Interviewer: The target is the toxin component of a Mobiluncus mulieris toxin-antitoxin system, possibly one domain of it: MSKIIPSAYKHGFTDADILCAWDNYVWQIVEVQEPPKVIRLGYDSKARALEVGGVFDSEDWLIIHAMKARKKYLQQVPMPVRGYLL

The starting antibody Fv is: VH: QVQLVQSGAEVKETGESLNISCKVSGNPFPILFVSWVRQMPGNGLEWMGRIFVRASQKNYRPSFQGHVTISADKSTSTAYLQWRSLKASDTAMYYCARIDFDRGYVGSSAPIFDIWGQGTMVTVSS VL: EIVMTQSPLTLPVTPGAPASISCRSSQSSDYSDGYYYPDWYLQKPGQSPQLLIYLTSKRFSGVPDRFSGSGSGTDFTLKISRVEAEDVGVYYCMQIYEYPDFGQGTRLEIK

Folding the sequences together gives this model.
């Protein structure tokens, strides 16, 4: 169960694009373990590679961030997976 | 229910062209990566290459680069493997396989060949 | 490209007995990101390959717990605690560095 908050729309992606990348991620980076804060690297419905940030709030994921995936996150992907994001 | 259905067996002669297909039906995800895997008679599995169907982005094992062409039609979710000029050494079973990502516990994701087509036998005679 | 070397190439097993298949990689999979290989696939007679184990030791959905994987560095093992008739087929290890590279296969047979 995911809820998108206003900050996630800053870069102009739609609900559908954000949720597509969030639900169908290729790699997830953990920024904070407890409560979980993550960056998911996935493709939206238009085959654009997005970074989507979320925080788990006891019962729900709050999607707080969405934009075109940046190099700093793509570089953290291990070699066997990296070819699916470039 | 996701299925990969391949085109039927082929009997060809050296020098002929060939196009075999792998249609993906029932895929619930907007992301679709399809690999081609060769199995020569009595031998093991060889990964040939893959395609991101929606973007037509492809990667080849270097030994297959220039010998086959991988392509896709995103409107039909169909991947293709093509030869311009078949050789007797192309006689093999050819599988397509979907690549999915196991989204395990935090900080991991594994590309896996989770669903395979039934195979296409290609026989090339001199 | 990495070379995956399996042993034995043929493994006759009495039903109910344990089986062990070895796979050696020409390149270490000791990644600091905790991403360990290989995967293991089974091709039953007349069938397409099917996934058994991935990330060295994780069982794919529906795979019986008599199958287990282990290893590190260049040496990996698939174990079957009690072989059943339905386990007959060719087992392949596979590792990705840049490209998927399969081992040559181990044919498990009931004797």
């Amino acid at each position: 169960m995911s809820k998108i908050i206003p900050s996630a729309y800053k870069h102009g992606f739609t609900d559908a694009d954000i949720l597509c990348a969030w639900d169908n991620y290729v790699w997830q980076i953990v920024e904070v373990q407890e409560p979980p804060k993550v960056i998911r690297l996935g493709y939206d419905s238009k085959a654009r590679a997005l970074e989507v940030g979320g925080v788990f709030d006891s019962e729900d994921w709050l999607i707080i961030h969405a934009m075109k995936a940046r190099k700093k996150y793509l570089q953290q992907v291990p070699m066997p997976v990296r070819g699916y994001l470039l | 229910q996701v299925q990969l259905v391949q085109s039927g067996a082929e009997v060809k002669e050296t020098g002929e062209s060939l196009n075999i297909s792998c249609k993906v039906s029932g895929n619930p995800f907007p992301i679709l990566f399809v690999s081609w895997v060769r199995q020569m008679p009595g031998n093991g599995l060889e990964w040939m290459g893959r395609i991101f169907v929606r973007a037509s982005q492809k990667n080849y094992r270097p030994s297959f680069q220039g010998h086959v062409t991988i392509s896709a039609d995103k409107s039909t979710s169909t991947a293709y493997l093509q030869w311009r000029s078949l050789k007797a050494s192309d006689t093999a079973m050819y599988y397509c396989a979907r690549i999915d990502f196991d989204r395990g516990y935090v900080g991991s994701s594994a590309p896996i060949f989770d669903i395979w087509g039934q195979g296409t036998m290609v026989t090339v005679s001199s | 490209e990495i070379v995956m070397t399996q042993s034995p190439l043929t493994l006759p097993v009495t039903p109910g007995a344990p089986a062990s298949i070895s796979c050696r990689s020409s390149q270490s999979s000791d990644y600091s990101d905790g991403y360990y290989y290989p995967d293991w696939y089974l091709q039953k007679p007349g069938q397409s390959p099917q996934l058994l184990i991935y990330l060295t030791s994780k069982r794919f959905s529906g795979v019986p717990d008599r199958f287990s994987g282990s290893g590190s560095g260049t040496d990996f093992t698939l174990k079957i605690s009690r072989v059943e008739a339905e386990d007959v087929g060719v087992y392949y290890c596979m590792q990705i560095y840049e490209y998927p590279d399969f081992g040559q296969g181990t044919r498990l047979e009931i004797k």

Where do they meet?

Designer: At a site spanning the target's strand residues V26, W27 and Y43 and a helical stretch from M79 to Y84. Antibody residues carry HC or LC for heavy or light chain, each numbered sequentially; unmarked residues are the target's. Every structure here, and every gain, loss or tie, is computed rather than measured.

Interviewer: What does HC A55S do?

Designer: The calculation is indifferent. Neither alanine nor serine at this CDR-H2 position keeps steady contact with the target. The starting design remains our template, the best so far, on which each step builds.

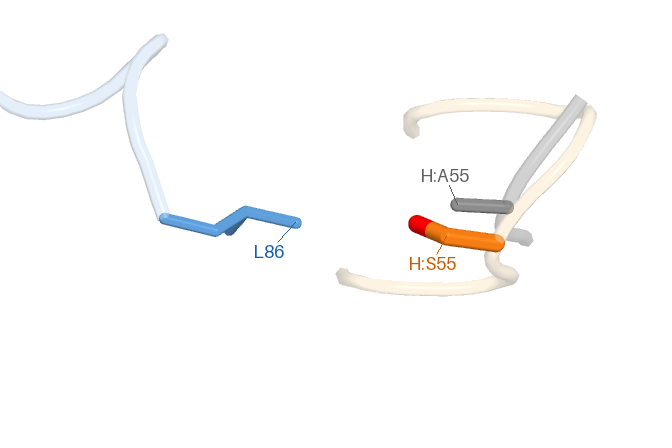
HC A55S is shown with L86, with the old side chain gray, the new one orange and target residues blue. These views use one predicted model apiece and draw its polar contacts as dashes; the text counts only contacts that most of the models share.

Interviewer: And HC R54H + HC F101K?

Designer: The pair is strongly disfavored. In the template, HC R54 hydrogen-bonds to the S45 backbone and touches A47, while HC F101 lies against V26 and Y84. The variant cannot be placed reliably, so a penalty for burying lysine's charge is only a guess.

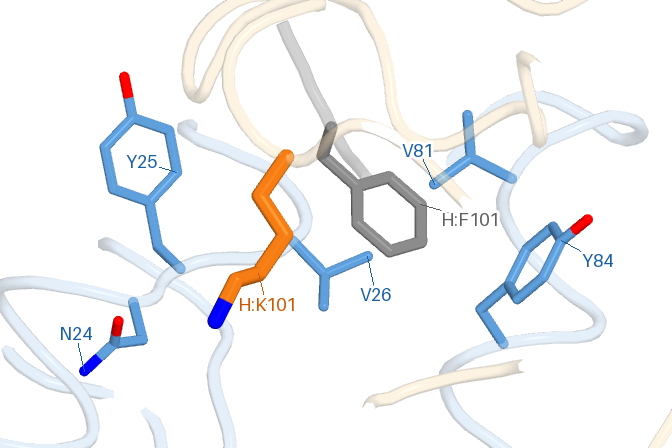
HC F101K is overlaid on the template's pose, with V26, V81 and Y84.

Interviewer: What about HC S109T + LC D30L?

Designer: The calculation favors it, making it the template. In CDR-H3, serine bonds to the V26 backbone and touches W27; threonine, with its extra methyl, rests against both, though without that bond here. LC position 30 has no steady contact either way, but neighboring LC Y31 gains P80. Either change could be responsible.

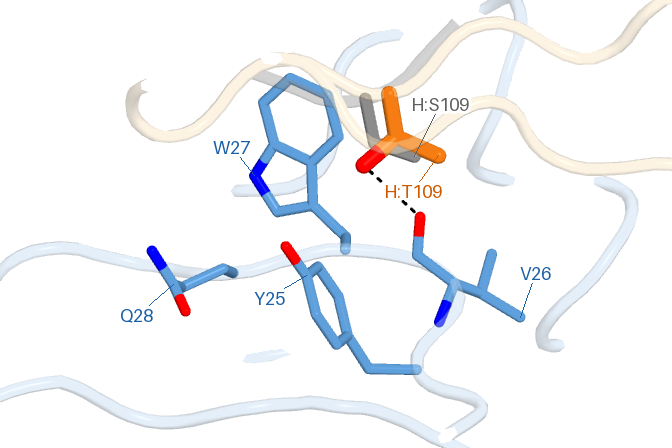
HC S109T appears with V26 and W27.

Interviewer: How does HC I31F + HC T109L fare?

Designer: It is heavily disfavored. In CDR-H1, phenylalanine keeps isoleucine's contacts with N24 and Y43, while HC L109 keeps V26 but loses W27. New contacts from HC P30 to N24 and the HC G104 backbone to Y25 do not compensate. One or both replacements may be too bulky.

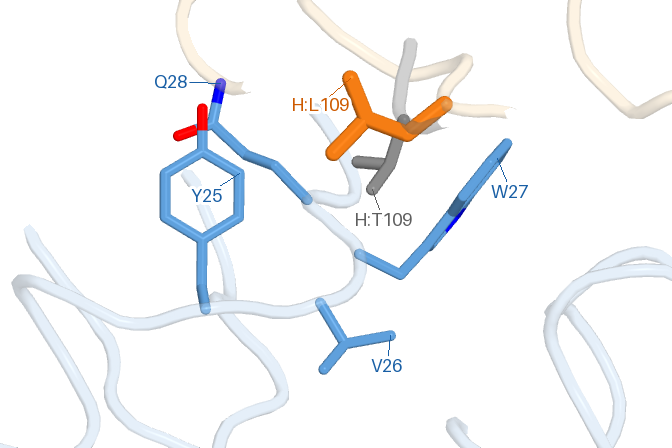
HC T109L is drawn with Y25 through Q28.

Interviewer: And HC F33L?

Designer: The calculation strongly disfavors it. This CDR-H1 ring touches Y43 and Y84, whereas leucine holds neither, and HC R54 loses A47 too. Hydrophobicity alone seems insufficient beside these tyrosines.

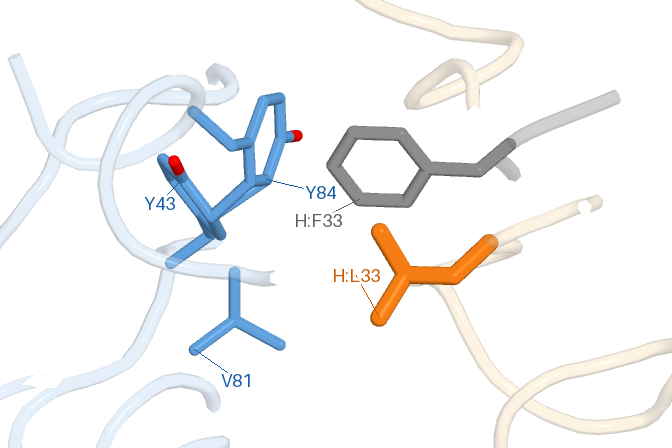
HC F33L is shown with Y43, V81 and Y84.

Interviewer: What comes of HC I31V + HC F33W?

Designer: That step is disfavored. The shorter valine retains Y43 but drops N24, tryptophan retains Y84 but drops Y43, and HC R54 leaves A47. The original shapes probably fit better, though the two effects cannot be separated.

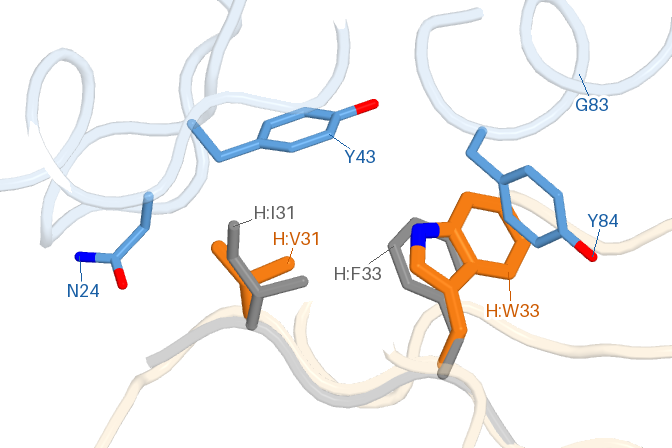
HC I31V + HC F33W appears with N24, Y43 and Y84.

Interviewer: What about HC R50F?

Designer: It comes out disfavored. This CDR-H2 arginine lies against Y84 and hydrogen-bonds to the G83 backbone. Phenylalanine preserves the Y84 contact but cannot donate that bond, which likely explains the cost.

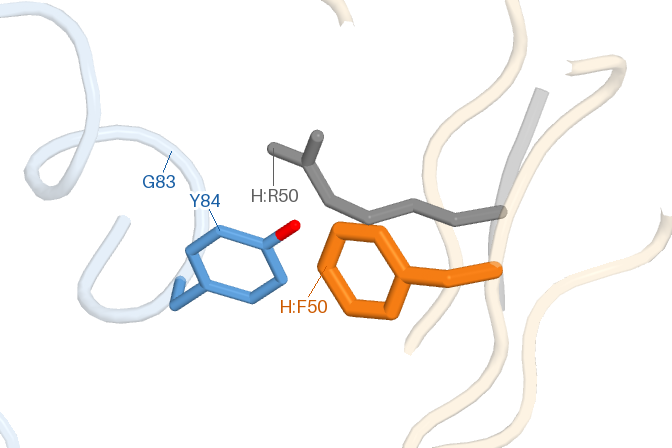
HC R50F is drawn with G83 and Y84.

Interviewer: And LC D33N + LC P38L?

Designer: This CDR-L1 pair is favored, and both changes join the template. Aspartate only grazes W27, while asparagine settles against it, perhaps because a neutral amide is easier to bury beside a ring. LC position 38 stays off the target, though replacing proline could alter the loop. HC P30 also gains N24, and LC Y31 gains M79. Neither change can claim the credit alone.

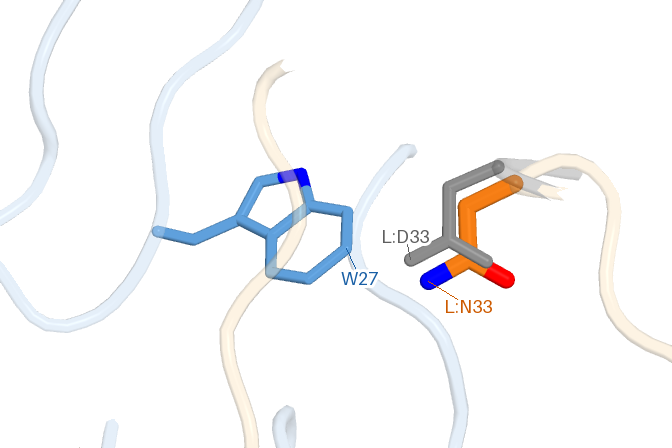
LC D33N is shown with W27.

Interviewer: How about HC F33H + LC Y97L?

Designer: It is disfavored by a wide margin. Histidine meets Y84 as phenylalanine does, and LC position 97, in CDR-L3, still just brushes M79 and P80. HC P30 loses N24, but the contacts hardly explain so large a drop.

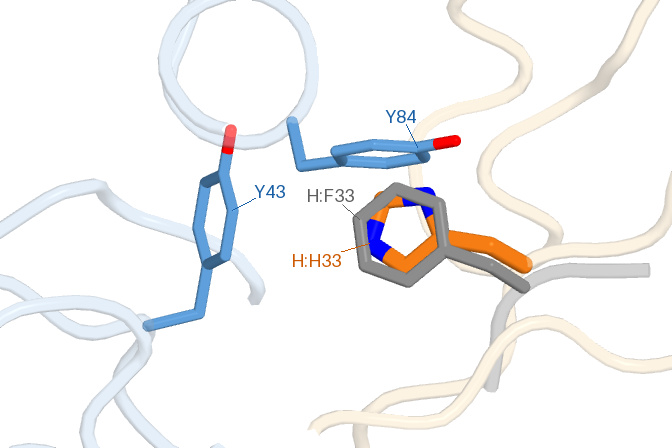
HC F33H appears with Y43 and Y84.

Interviewer: What happens with HC I31K + HC G107R?

Designer: The calculation heavily disfavors it. Lysine gives up isoleucine's Y43 contact and merely skims N24. In CDR-H3, arginine loses glycine's light touch on W27, Q28 and V30. HC P30 also leaves N24. Long, charged side chains may fit poorly at either spot.

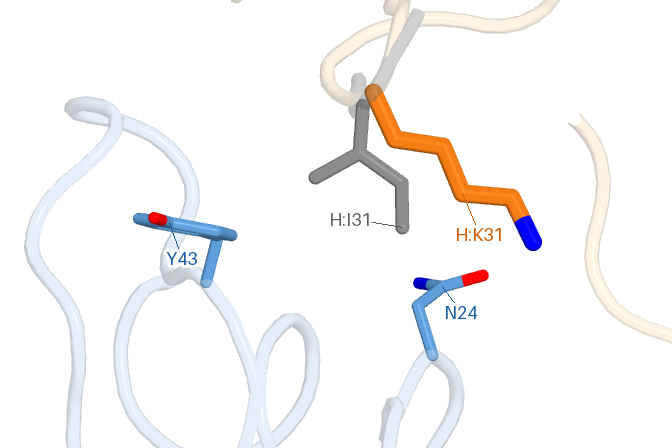
HC I31K is drawn with N24 and Y43.

Interviewer: And HC R50W + HC Q57I?

Designer: Together they are disfavored. Tryptophan covers G83 and Y84 without arginine's hydrogen bond, and isoleucine, also in CDR-H2, loosens glutamine's contact with L86. That is consistent with the G83 bond mattering, without isolating it.

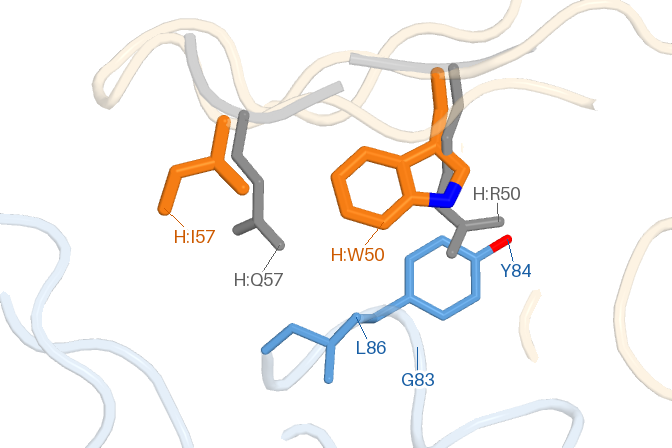
HC R50W + HC Q57I is shown with G83, Y84 and L86.

Interviewer: What of HC R103W + LC Y31R?

Designer: It is strongly disfavored. In the template, HC R103 lies along N24 and Y25 and bonds to the Y25 backbone, while LC Y31 covers P78, M79 and P80. Both patches may suffer, but the variant's modelled position is too uncertain to tell.

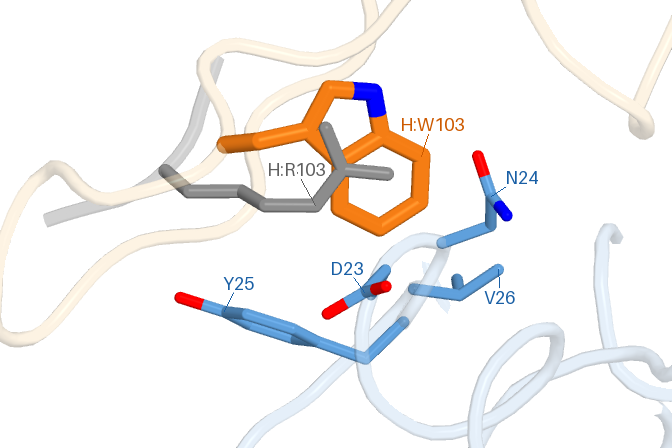
HC R103W is superimposed on the template's pose, with D23 through V26.

Interviewer: What does HC F33L do on the present template?

Designer: Again the calculation strongly disfavors it. The ring's Y84 contact disappears, and HC R54 loses both its S45 bond and A47. The phenylalanine may help seat the neighboring loop too.

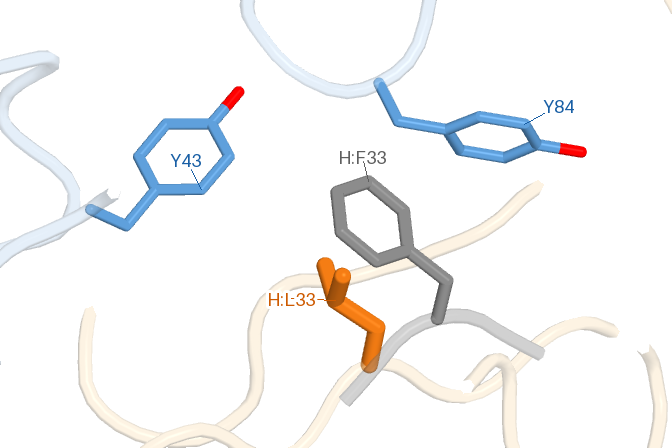
HC F33L appears with Y43 and Y84.

Interviewer: And HC I99L?

Designer: That change is disfavored. Both isomers touch Y84 from CDR-H3, so the contacts offer no explanation. Isoleucine's branching nearer the backbone might suit the space better.

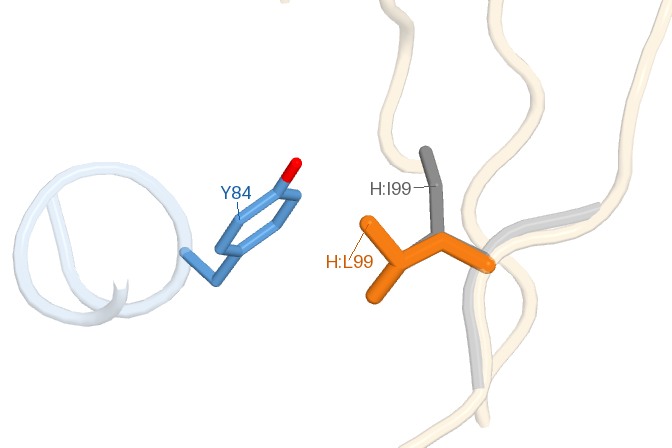
HC I99L is drawn with Y84.

Interviewer: How does HC R50E + HC F101Y do?

Designer: It is sharply disfavored. Glutamate stays against Y84 but lacks the G83 bond, and tyrosine keeps V26 while losing Y84. The reversed charge, the added hydroxyl or both could disturb the cluster around Y84.

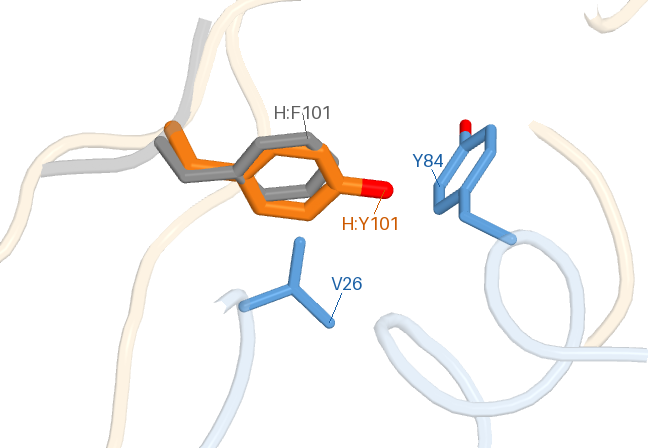
HC F101Y is shown with V26 and Y84.

Interviewer: What about LC I96A?

Designer: The calculation favors it, and it enters the template. Isoleucine presses against P80 from CDR-L3, whereas alanine scarcely reaches it. However, HC P111 gains V81, and LC Y97 takes up M79 as LC Y31 releases it. Removing bulk plausibly lets the target's helix settle differently against the two chains.

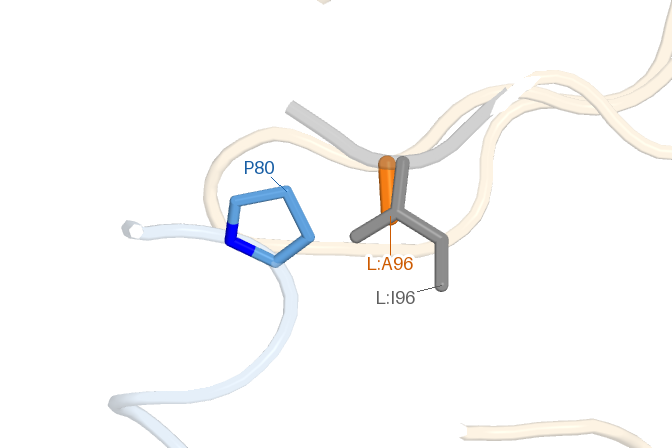
LC I96A appears with P80.

Interviewer: And HC F52K?

Designer: It is strongly disfavored. The CDR-H2 ring spans Y43 and A47. Lysine touches Y43 and even hydrogen-bonds to it, but both it and HC R54 lose A47. The new bond apparently cannot repay the lost nonpolar fit.

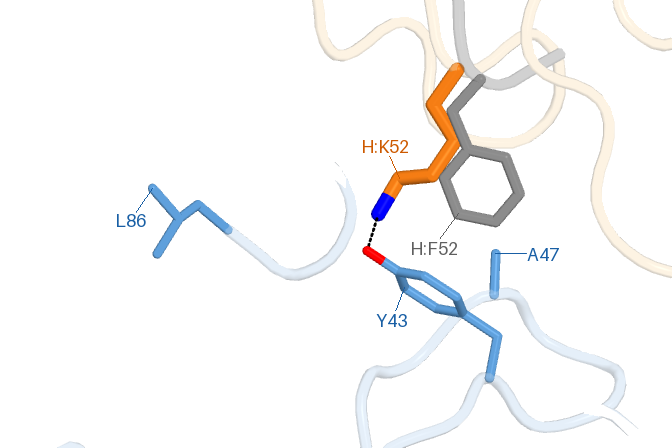
HC F52K is drawn with Y43, A47 and L86.

Interviewer: How about HC F52P?

Designer: The calculation disfavors it. Proline holds neither Y43 nor A47, and HC R50 loses its G83 bond. It costs less than lysine, perhaps because it brings no charge to this patch.

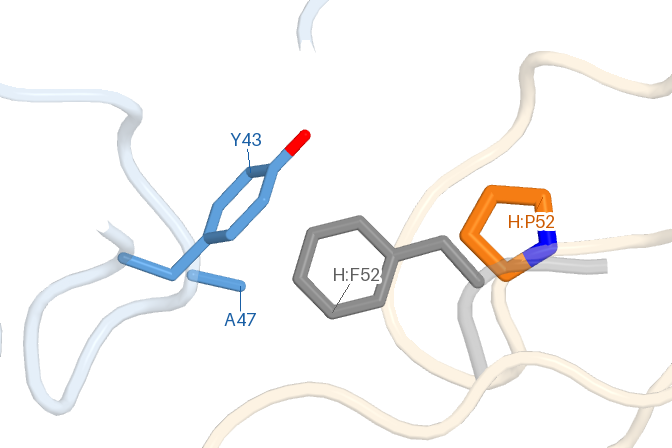
HC F52P is shown with Y43 and A47.

Interviewer: Which design comes out best overall?

Designer: The one carrying HC S109T + LC D30L + LC D33N + LC P38L + LC I96A. It is strongly favored over the start, with a confidently predicted interface: VH: QVQLVQSGAEVKETGESLNISCKVSGNPFPILFVSWVRQMPGNGLEWMGRIFVRASQKNYRPSFQGHVTISADKSTSTAYLQWRSLKASDTAMYYCARIDFDRGYVGSTAPIFDIWGQGTMVTVSS VL: EIVMTQSPLTLPVTPGAPASISCRSSQSSLYSNGYYYLDWYLQKPGQSPQLLIYLTSKRFSGVPDRFSGSGSGTDFTLKISRVEAEDVGVYYCMQAYEYPDFGQGTRLEIK

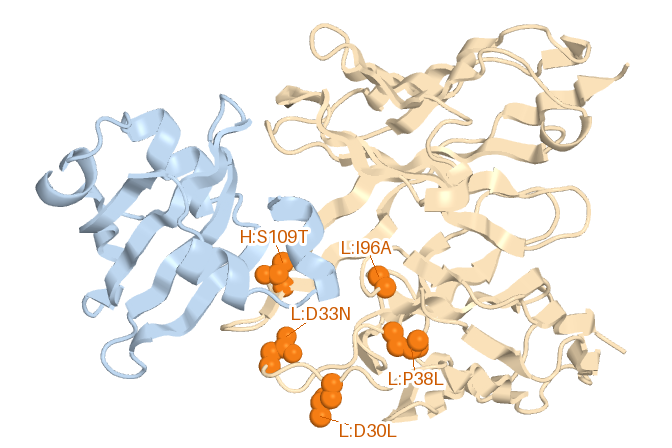
The whole final complex shows the target in pale blue, the binder in pale orange and the changed side chains as orange spheres.

Interviewer: So what does this target want from a binder?

Designer: The predictions favor a close nonpolar surround for Y84, built from HC F33, HC I99, HC F101 and HC P111, with HC R50 adding a bond to the G83 backbone. Y43 is covered by HC I31, HC F33 and HC F52. Along N24 to W27, HC R103 and the compact HC T109 supply packing and, in the final model, backbone hydrogen bonds. Around P78 to V81, the favored arrangement has a small residue at LC position 96, with contact coming from LC Y31, LC Y37, LC Y97 and LC E98.

The calculation disfavors giving up the phenylalanines at HC positions 33 and 52 or the arginine at HC position 50, and every step that puts a new charge against Y43 or Y84 fares poorly. Around those tyrosines, even a conservative change can weaken predicted binding.